# Reading a nanobody interface with LolA

The target is LolA, the outer membrane lipoprotein carrier protein, from Bacteroidota.

Target sequence: MKFKITILLALLFTGTLYAQNNAQSLLKKTLDKMTSYKNFSSGLSYSMVNEQNNIHEKKTGTILVEGDKFRIALMGQIIISDGKSMWTIIKDSKEVMLSTLDPNDPSNVSPTKILEEYSDYHAKFAKGGRKGVVKTLLLTSKKKSTFNKVTITIDASRYLVKKFSLYDDDGNIFTYDIYNFKADVNFPKGTFTYNPKDFPGYELEDMR

Starting nanobody, numbered sequentially along the chain: EVQLVESGGGLVQAGGSLRLSCVASGIGSSLDVAAWYRQPPGNERDWVATIEYTLTIYADSVKGRFTVSRDNAKNTLYLQMNSLEPEDTATYYCWDYDNGIWGQGTLVTVSS

Predicted complex (target, then binder):
């Protein structure tokens, strides 16, 4: 009787661990795959929704990543980083804000560093998110976080992130859609640096 | 509403050149962040080139032969295609990242 009960509990426990490990394993494999590329480019669609305050915002653009270097263009703004400095270029005001990349500041951290941070999150399949090749994971922080809920949608056949949604305590939902992904692109010299000749008449503000 | 209209496709002999145009129209239209894609017969749509303000990026298969450019006064994106090969035969599409829209496409046929 005791040996049969022990075996049954072990099988139930391993089944639970296996199911949890499958979601965690998919997350880790996906993030490892995306950081393993020399670089990548993709389309980027950003939206912010707050239904309580009737806020609906959408922007589209591009994201280019090479290690800790990045270039993000969204409707009238370009954010460029060489891995140390960050330039925020604002078309409407013709301003460039220079800041220092800070891994401890989510607004001033590289996309690669953000991906690495999410590898430490607890992952499980979202309700209905296990079906098909496109999987949706629910991520919860093991540490206190600004966002109480994070979901990630993955093309499991390619280990490619398709969508990322962040939920805060104020009812804001921030969603990033990644589309038209291309890896190992030949980026021109200067892709990840600010060159004043590319932005004539812009005023630089050193915020460091 | 924003619209993109491609033109300049046609039949060209291998080794030849062709220039495609993509004209953007409508309130809020621009081609500040835009791309060219192509769809060979019976295949999926492949990326060709991107322009992002002054930055230009090319697929390896077209680098050195194709040049993307933009005329802001005409709100027009160009693709200059040189040293064309039969493998360049495709319908070419303009893509506007800011508005998330495609043009209708223009057919390029490269004969041997």
């Amino acid at each position: 009787m005791k040996f049969k009960i022990t075996i049954l509990l072990a099988l139930l426990f391993t089944g639970t661990l296996y199911a949890q490990n499958n979601a965690q394993s998919l997350l880790k494999k996906t993030l490892d795959k995306m950081t393993s590329y020399k670089n990548f480019s993709s389309g980027l669609s950003y939206s912010m929704v707050n239904e309580q305050n009737n806020i609906h915002e959408k922007k589209t653009g591009t994201i280019l990543v090479e290690g800790d270097k990045f270039r993000i263009a969204l409707m009238g703004q370009i954010i460029i980083s060489d891995g140390k400095s960050m330039w925020t270029i604002i078309k409407d005001s013709k301003e460039v804000m220079l800041s220092t990349l800070d891994p401890n500041d989510p607004s001033n951290v590289s996309p690669t560093k953000i991906l690495e941070e999410y590898s430490d999150y607890h992952a499980k399949f979202a309700k209905g998110g296990r079906k098909g090749v496109v999987k949706t994971l629910l991520l919860t922080s093991k540490k206190k976080s600004t966002f109480n809920k994070v979901t990630i949608t993955i093309d499991a056949s390619r280990y490619l992130v398709k969508k990322f949604s962040l939920y805060d305590d104020d009812g804001n939902i921030f969603t990033y859609d990644i589309y038209n992904f291309k890896a190992d692109v030949n980026f021109p010299k200067g892709t990840f640096t600010y060159n004043p000749k590319d932005f004539p008449g812009y005023e630089l503000e050193d915020m460091r | 509403e924003v619209q993109l209209v491609e033109s300049g496709g046609g039949l060209v002999q291998a080794g030849g050149s062709l220039r495609l145009s993509c004209v953007a129209s409508g309130i809020g239209s621009s081609l500040d962040v835009a791309a060219w894609y192509r769809q060979p017969p019976g295949n999926e749509r492949d990326w060709v080139a991107t322009i992002e303000y002054t930055l230009t990026i090319y697929a390896d298969s077209v680098k050195g032969r194709f040049t993307v450019s933009r005329d802001n006064a005409k709100n027009t994106l160009y693709l200059q295609m040189n040293s064309l090969e039969p493998e360049d035969t495709a319908t070419y599409y303009c893509w506007d990242y800011d508005n998330g829209i495609w043009g209708q496409g223009t057919l390029v046929t490269v004969s041997s």

All structures here are models, and every verdict on binding is computed from them rather than measured.

## 1. Glu52→Phe

The binder's Glu52, in CDR2, forms a salt bridge with target Arg71, hydrogen-bonds to Thr62 and touches Ala73. Is Glu52→Phe predicted to improve, impair or maintain binding?

Result: It is predicted to impair binding, so the starting design remains the best so far. The ring lies against all three target residues and Ile78, but this added surface apparently cannot repay the lost charge pair and hydrogen bond.

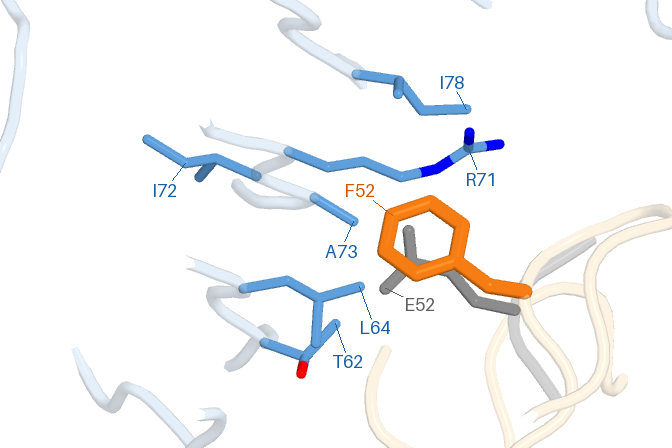
Glu52→Phe near target Thr62, Arg71 and Ala73, with the old side chain gray, the new one orange and target residues blue. In every panel, a dashed line is a polar contact in that particular model; some don't hold up in repeat predictions, and the text doesn't count them.

## 2. Tyr97→Phe

Tyr97, in the binder's CDR3, rests against target Gly61, Thr62 and Tyr179, and its backbone hydrogen-bonds to Thr60. If the binder carried Tyr97→Phe, would predicted binding get stronger?

Result: No, it is predicted to weaken. Phe97 loses the Tyr179 contact, and binder Asp98 loses its backbone bond to target Thr60. The hydroxyl may help seat the ring.

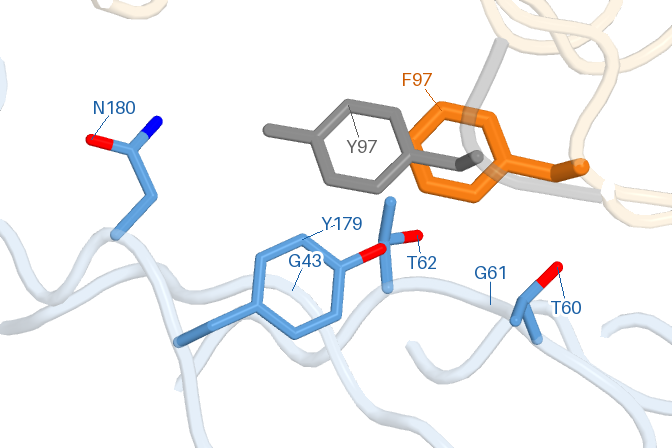
Tyr97→Phe near target Thr60, Gly61, Thr62 and Tyr179.

## 3. Thr56→Leu/Asn99→Ser

Binder Thr56 only grazes target Pro188, as Asn99 does target Thr60. Does Thr56→Leu/Asn99→Ser undermine what the best design so far does well?

Result: Yes, predicted binding falls. Leu56 stays marginal, Ser99 finds no lasting partner, and binder Tyr37 no longer lies against target Asn180. Neither substitution can be singled out.

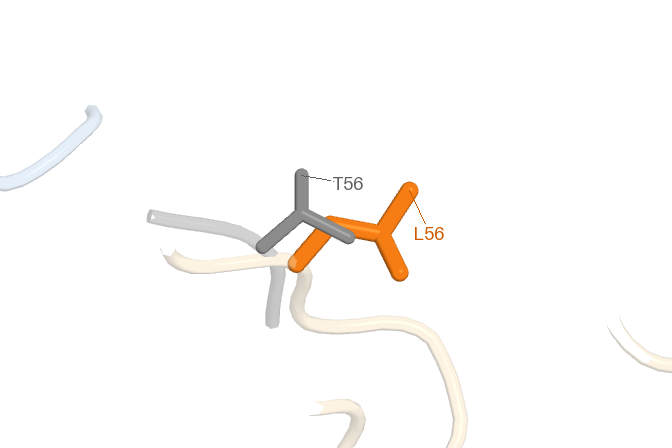
Thr56→Leu, with no target residue close enough to draw.

## 4. Tyr97→Arg

Binder Tyr97 covers target Gly61 and Thr62 and reaches Tyr179. Should we expect Tyr97→Arg to help, hurt or make no difference?

Result: It is expected to hurt badly, and the complex cannot be modeled with confidence. A flexible, charged chain is probably a poor substitute for a flat ring on these strands.

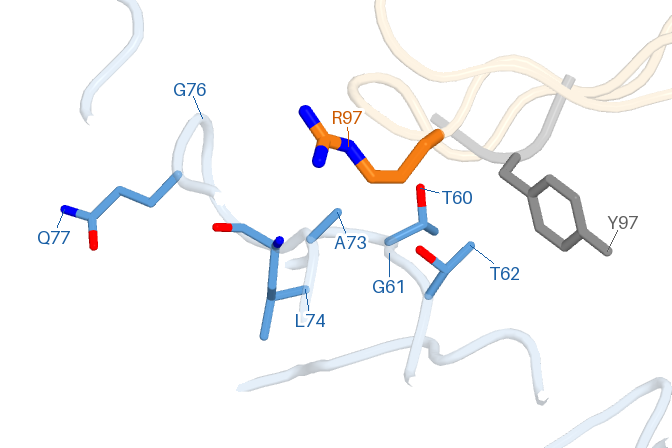
Tyr97→Arg near target Thr60, Gly61, Thr62 and Ala73.

## 5. Glu52→Ala/Tyr97→Phe

Binder Glu52 pairs with target Arg71, and binder Tyr97 meets target Tyr179. With Glu52→Ala/Tyr97→Phe, would the modeled nanobody hold more tightly?

Result: No, predicted binding is far weaker, with no reliable placement on the target. Phe97 alone costs less, which suggests that removing the acid at 52 adds to the damage.

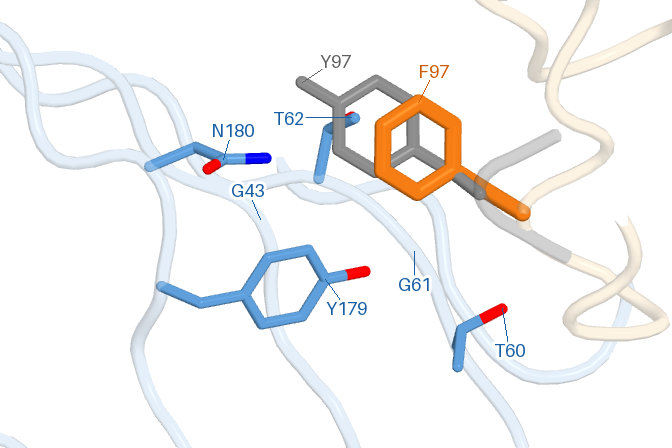
Tyr97→Phe, from the double variant, near target Thr60, Thr62 and Tyr179.

## 6. Thr56→Ile/Tyr97→Gln

Binder Thr56 skims target Pro188, while binder Tyr97 sits on the strand carrying target Thr60 to Thr62. Does Thr56→Ile/Tyr97→Gln erode the existing interface?

Result: Yes, severely, by prediction. The nanobody shifts, and Gln97 meets target Ala73 and the backbone of Gln77, while Ile56 remains peripheral. The binder's framework loses its Tyr37 and Trp47 contacts with target Asn180 and Lys182. The missing ring is a plausible cause, though not isolated here.

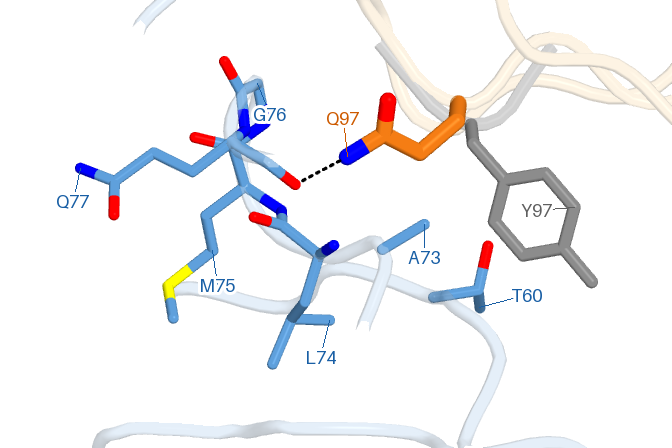
Tyr97→Gln near target Ala73 and Gln77, with the old binder laid onto the new pose.

## 7. Ile57→Val/Asn99→Asp

Binder Ile57 nestles against target Leu64 and Phe187, and binder Asn99 brushes target Thr60. Would you expect Ile57→Val/Asn99→Asp to raise, lower or preserve affinity?

Result: It is predicted to lower affinity sharply. Val57 keeps Phe187 but falls short of Leu64, Asp99 has no stable contact, and binder Asp98 loses its bond to target Thr60. Poorer filling of a hydrophobic patch may contribute.

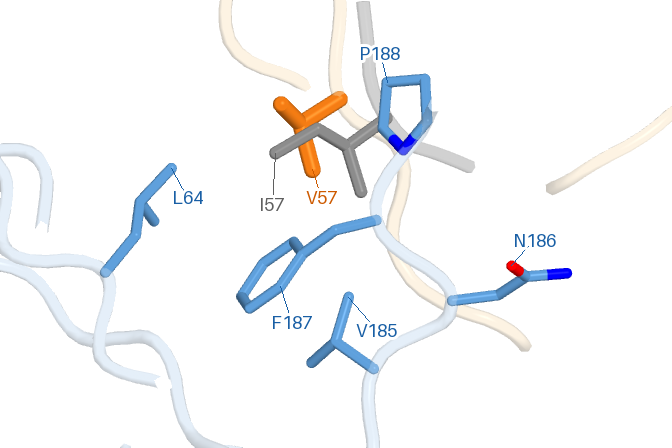
Ile57→Val near target Leu64 and Phe187.

## 8. Leu55→Phe

Binder Leu55 fits among target Arg71, Pro188 and Thr191. With Leu55→Phe in place, would computed binding strengthen?

Result: No, it is predicted to weaken greatly. Phe55 keeps those partners and adds target Leu64, but binder Ile57 loses that same residue. Binder Thr54 and Trp47 also lose contacts. The larger ring seems to gain its surface by displacing its neighbors.

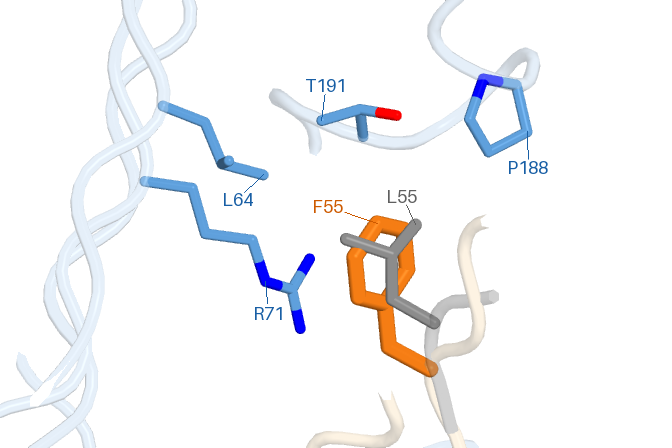
Leu55→Phe among target Leu64, Arg71, Pro188 and Thr191.

## 9. Thr56→Arg

Binder Thr56 lies at the rim, just within reach of target Pro188. Does Thr56→Arg compromise the best design so far?

Result: Yes, binding is computed to be weaker. Arg56 makes the same glancing contact and nothing else changes, so the contacts do not explain the loss.

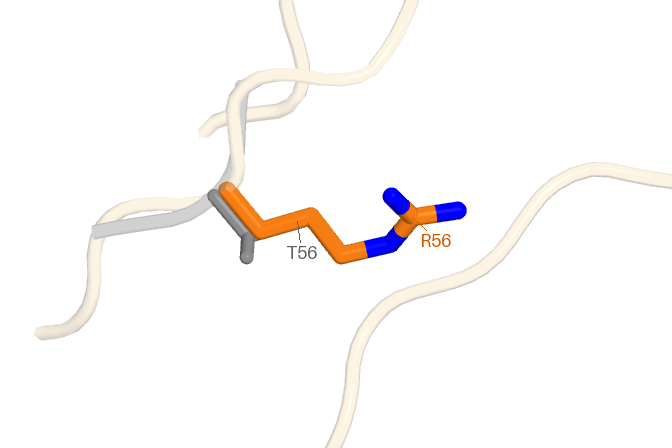
Thr56→Arg, with no target residue near enough to show.

## 10. Asn99→Arg

Binder Asn99, in CDR3, has only faint contact with target Thr60. Is Asn99→Arg expected to improve, impair or maintain binding?

Result: It is expected to leave binding about the same and is not carried forward. Arg99 is just as loosely engaged, and probably has room to extend into solvent.

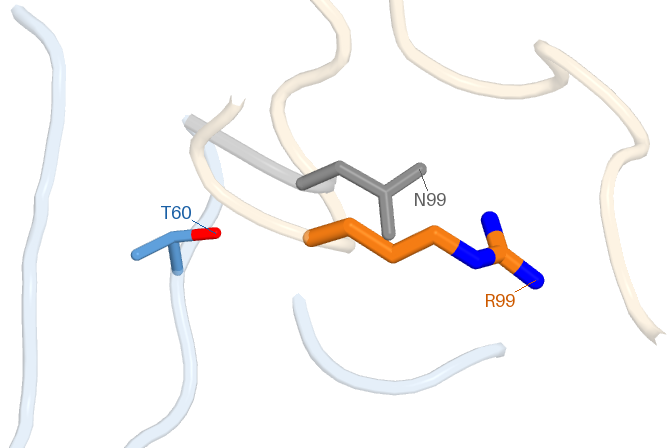
Asn99→Arg beside target Thr60.

## 11. Glu52→Gly/Tyr53→Asn

Binder Glu52 bonds to target Arg71 and Thr62, and binder Tyr53 leans on target Ile78. Would a nanobody carrying Glu52→Gly/Tyr53→Asn be predicted to bind more strongly?

Result: No, the prediction is far weaker binding, with an uncertain pose. Losing a charge pair and an aromatic surface together probably leaves this part of CDR2 little to hold with.

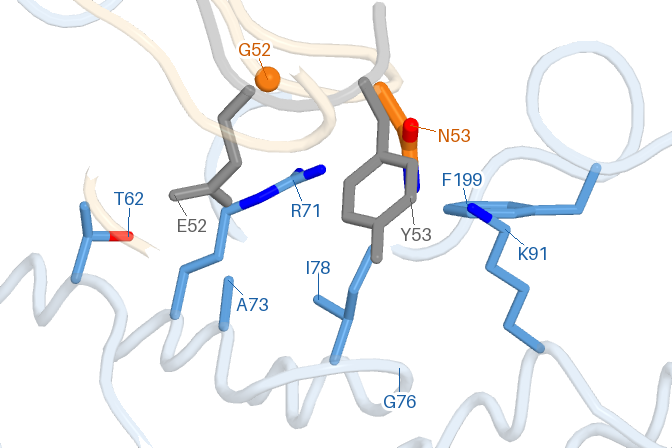
Glu52→Gly/Tyr53→Asn near target Thr62, Arg71 and Ile78, with the variant laid onto the earlier design's pose.

## 12. Ile57→Thr

Binder Ile57 spans the hydrophobic side chains of target Leu64 and Phe187. Does Ile57→Thr undercut the interface?

Result: Yes, predicted binding drops steeply, and no trustworthy pose emerges. Threonine keeps the branched shape but is shorter and polar. Together with the valine variant, this suggests that the patch needs isoleucine's full nonpolar reach.

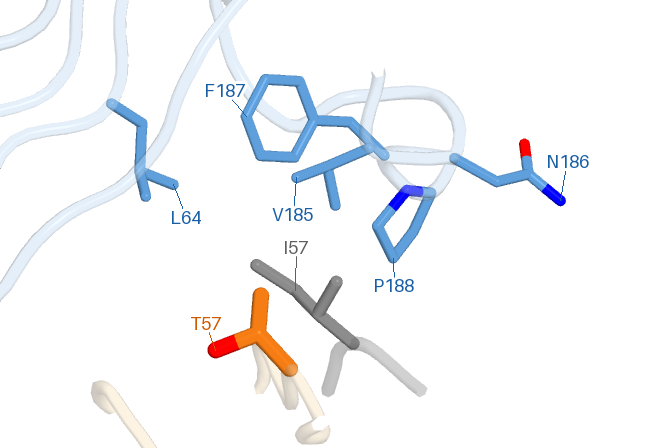
Ile57→Thr near target Leu64, Phe187 and Pro188.

## 13. Thr54→Phe/Leu55→Asn

Binder Thr54 touches target Asp198, while binder Leu55 contacts target Arg71, Pro188 and Thr191. Should Thr54→Phe/Leu55→Asn help, hurt or leave predicted binding unchanged?

Result: It is predicted to hurt greatly, and the binder's placement becomes unreliable. Bulk at 54 could crowd the loop, and an amide at 55 could spoil its nonpolar fit, but this variant cannot separate the two.

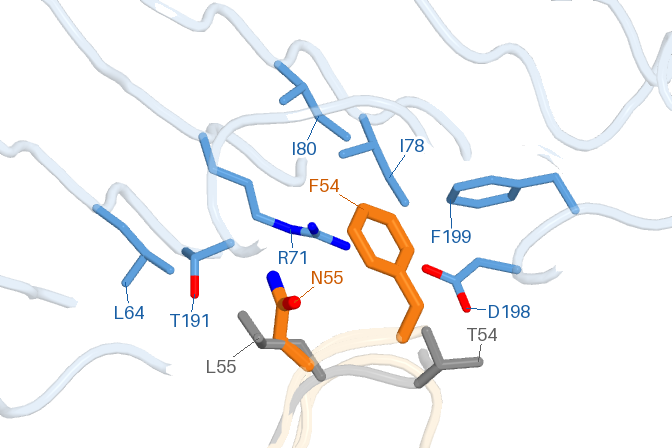
Thr54→Phe/Leu55→Asn near target Arg71, Thr191 and Asp198, with the variant laid onto the earlier design's pose.

## 14. Tyr97→Met

Binder Tyr97 presents its ring to target Gly61, Thr62 and Tyr179. If the binder carried Tyr97→Met, would its modeled grip tighten?

Result: No, it is predicted to loosen greatly, and the model settles on no dependable arrangement. Hydrophobicity alone appears insufficient. Phenylalanine is the mildest replacement tried here, which points to the rigid ring.

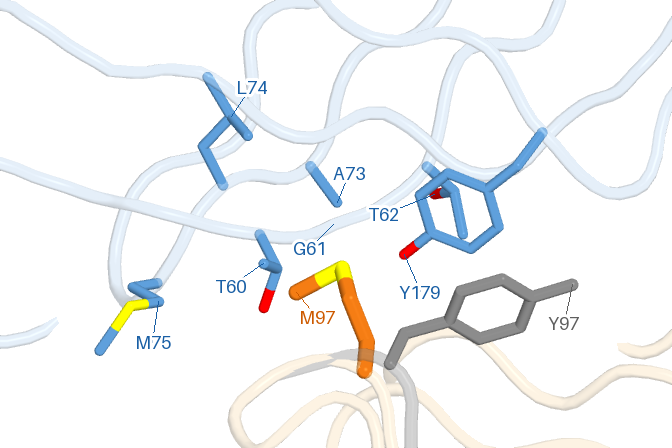
Tyr97→Met near target Gly61, Thr62 and Tyr179, with the variant laid onto the earlier design's pose.

## 15. Glu52→Leu/Tyr53→Phe

Binder Glu52 offers its charge to target Arg71, and binder Tyr53 touches target Ile78. Does Glu52→Leu/Tyr53→Phe undermine the best design so far?

Result: Yes, heavily, in the prediction. Leu52 meets target Leu64 and bonds to Arg71 only through its own backbone. Phe53 adds target Lys91 and Phe199, while binder Asp98 trades its Thr60 bond for a salt bridge to Lys91. These gains apparently cannot offset the losses, including the charge pair with Arg71.

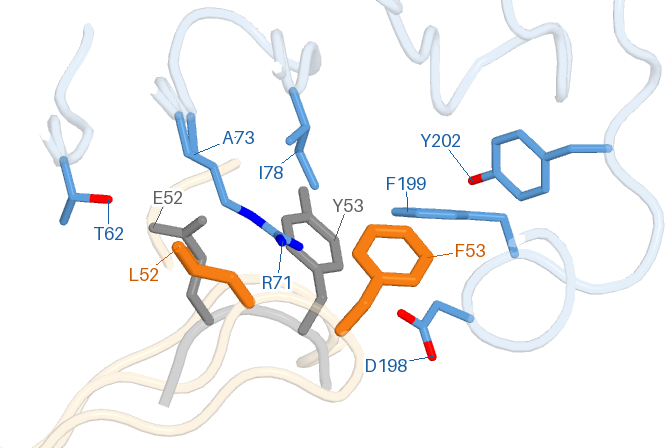
Glu52→Leu/Tyr53→Phe near target Arg71, Ile78 and Phe199.

## 16. Glu52→Asp

Binder Glu52 reaches target Thr62 and Ala73 as well as Arg71. Is Glu52→Asp predicted to improve, impair or maintain binding?

Result: It is predicted to improve binding greatly, and this variant becomes the best design so far. Asp52 gives up the Thr62 hydrogen bond but keeps the salt bridge and the Ala73 contact. Binder Tyr53 gains target Ala73 and a hydrogen bond to the Gly76 backbone, and binder Thr54 now bonds to Arg71. The shorter acid may let CDR2 settle closer while keeping its charge.

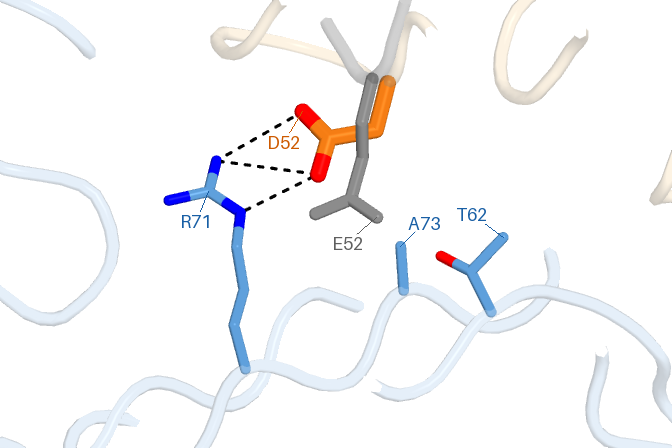
Glu52→Asp near target Thr62, Arg71 and Ala73.

## 17. Asp52→Gln/Thr54→Ser

Binder Asp52 pairs with target Arg71 and touches Ala73. Binder Thr54 hydrogen-bonds to Arg71 and rests against target Asp198 and Phe199. Would Asp52→Gln/Thr54→Ser strengthen predicted binding?

Result: No, predicted binding is much weaker, so the Asp52 design stays. Gln52 hydrogen-bonds to target Thr62 and Arg71 but cannot form a salt bridge, and Ser54 has only a hydrogen bond to Asp198. Both the lost charge and the lost methyl group may matter.

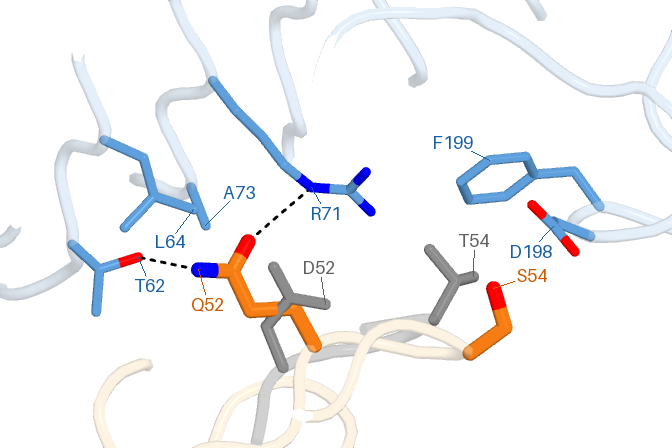
Asp52→Gln/Thr54→Ser near target Thr62, Arg71 and Asp198.

## 18. Thr56→Leu/Gly100→Asp

Binder Thr56 grazes target Pro188, and Gly100, in CDR3, has no consistent partner. Does Thr56→Leu/Gly100→Asp undermine what the Asp52 design does well?

Result: No, it is predicted to build on it, and both substitutions are kept. Asp100 lies against target Lys59 and Thr60, hydrogen-bonding to the latter's side chain and backbone, while Leu56 stays marginal. The nanobody shifts, so that binder Val33 loses contacts and framework Arg45 and Asp46 bond to target Asn180. The contacts point toward Asp100, but neither substitution is tested alone.

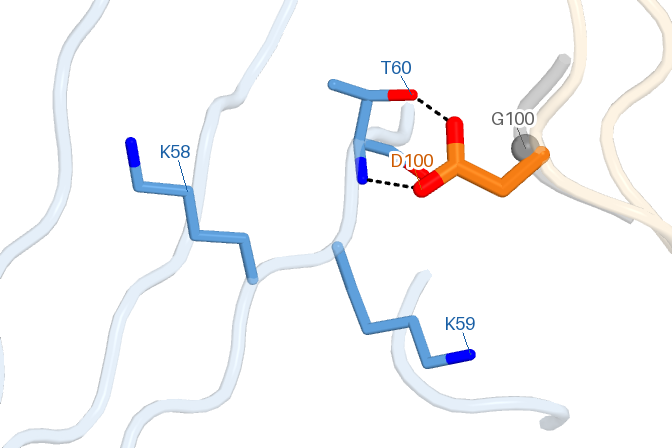
Gly100→Asp near target Lys58, Lys59 and Thr60, with the old binder laid onto the new pose.

## The best design overall

The best design carries Glu52→Asp/Thr56→Leu/Gly100→Asp. Its interface is modeled with confidence, and its predicted binding is far stronger than the starting nanobody's.

Final sequence: EVQLVESGGGLVQAGGSLRLSCVASGIGSSLDVAAWYRQPPGNERDWVATIDYTLLIYADSVKGRFTVSRDNAKNTLYLQMNSLEPEDTATYYCWDYDNDIWGQGTLVTVSS

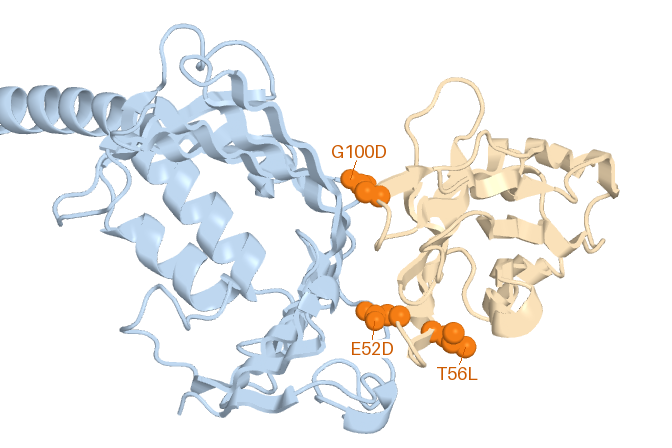
The whole final complex, with the target pale blue, the binder pale orange and the side chains that differ from the start as orange spheres.

## What does LolA want from a binder?

In CDR2, the predictions favor an acid at 52 facing target Arg71, with aspartate well ahead of glutamate. They favor keeping Tyr53 against target Ile78 and Phe199, Leu55 among Arg71, Pro188 and Thr191, and Ile57 against Phe187.

In CDR3, they favor tyrosine at 97, although that position is probed only in the starting design. In the final pose it contacts target Gly61, Ala73 and Leu74. Aspartate at 100, bonded to target Thr60, is favored in combination with Leu56. Binder Asp32 and Asp98 pair with target Lys91, and framework Asp46 with Lys182, but these are never varied.

The predictions argue against a neutral residue at 52, extra bulk at 55, a shorter or polar side chain at 57, and loss of the ring at 97. Position 99 tolerates arginine, whereas 56 does not, despite its slight contact. Above all, they disfavor adding contacts at the cost of an existing charge pair or a neighbor's fit.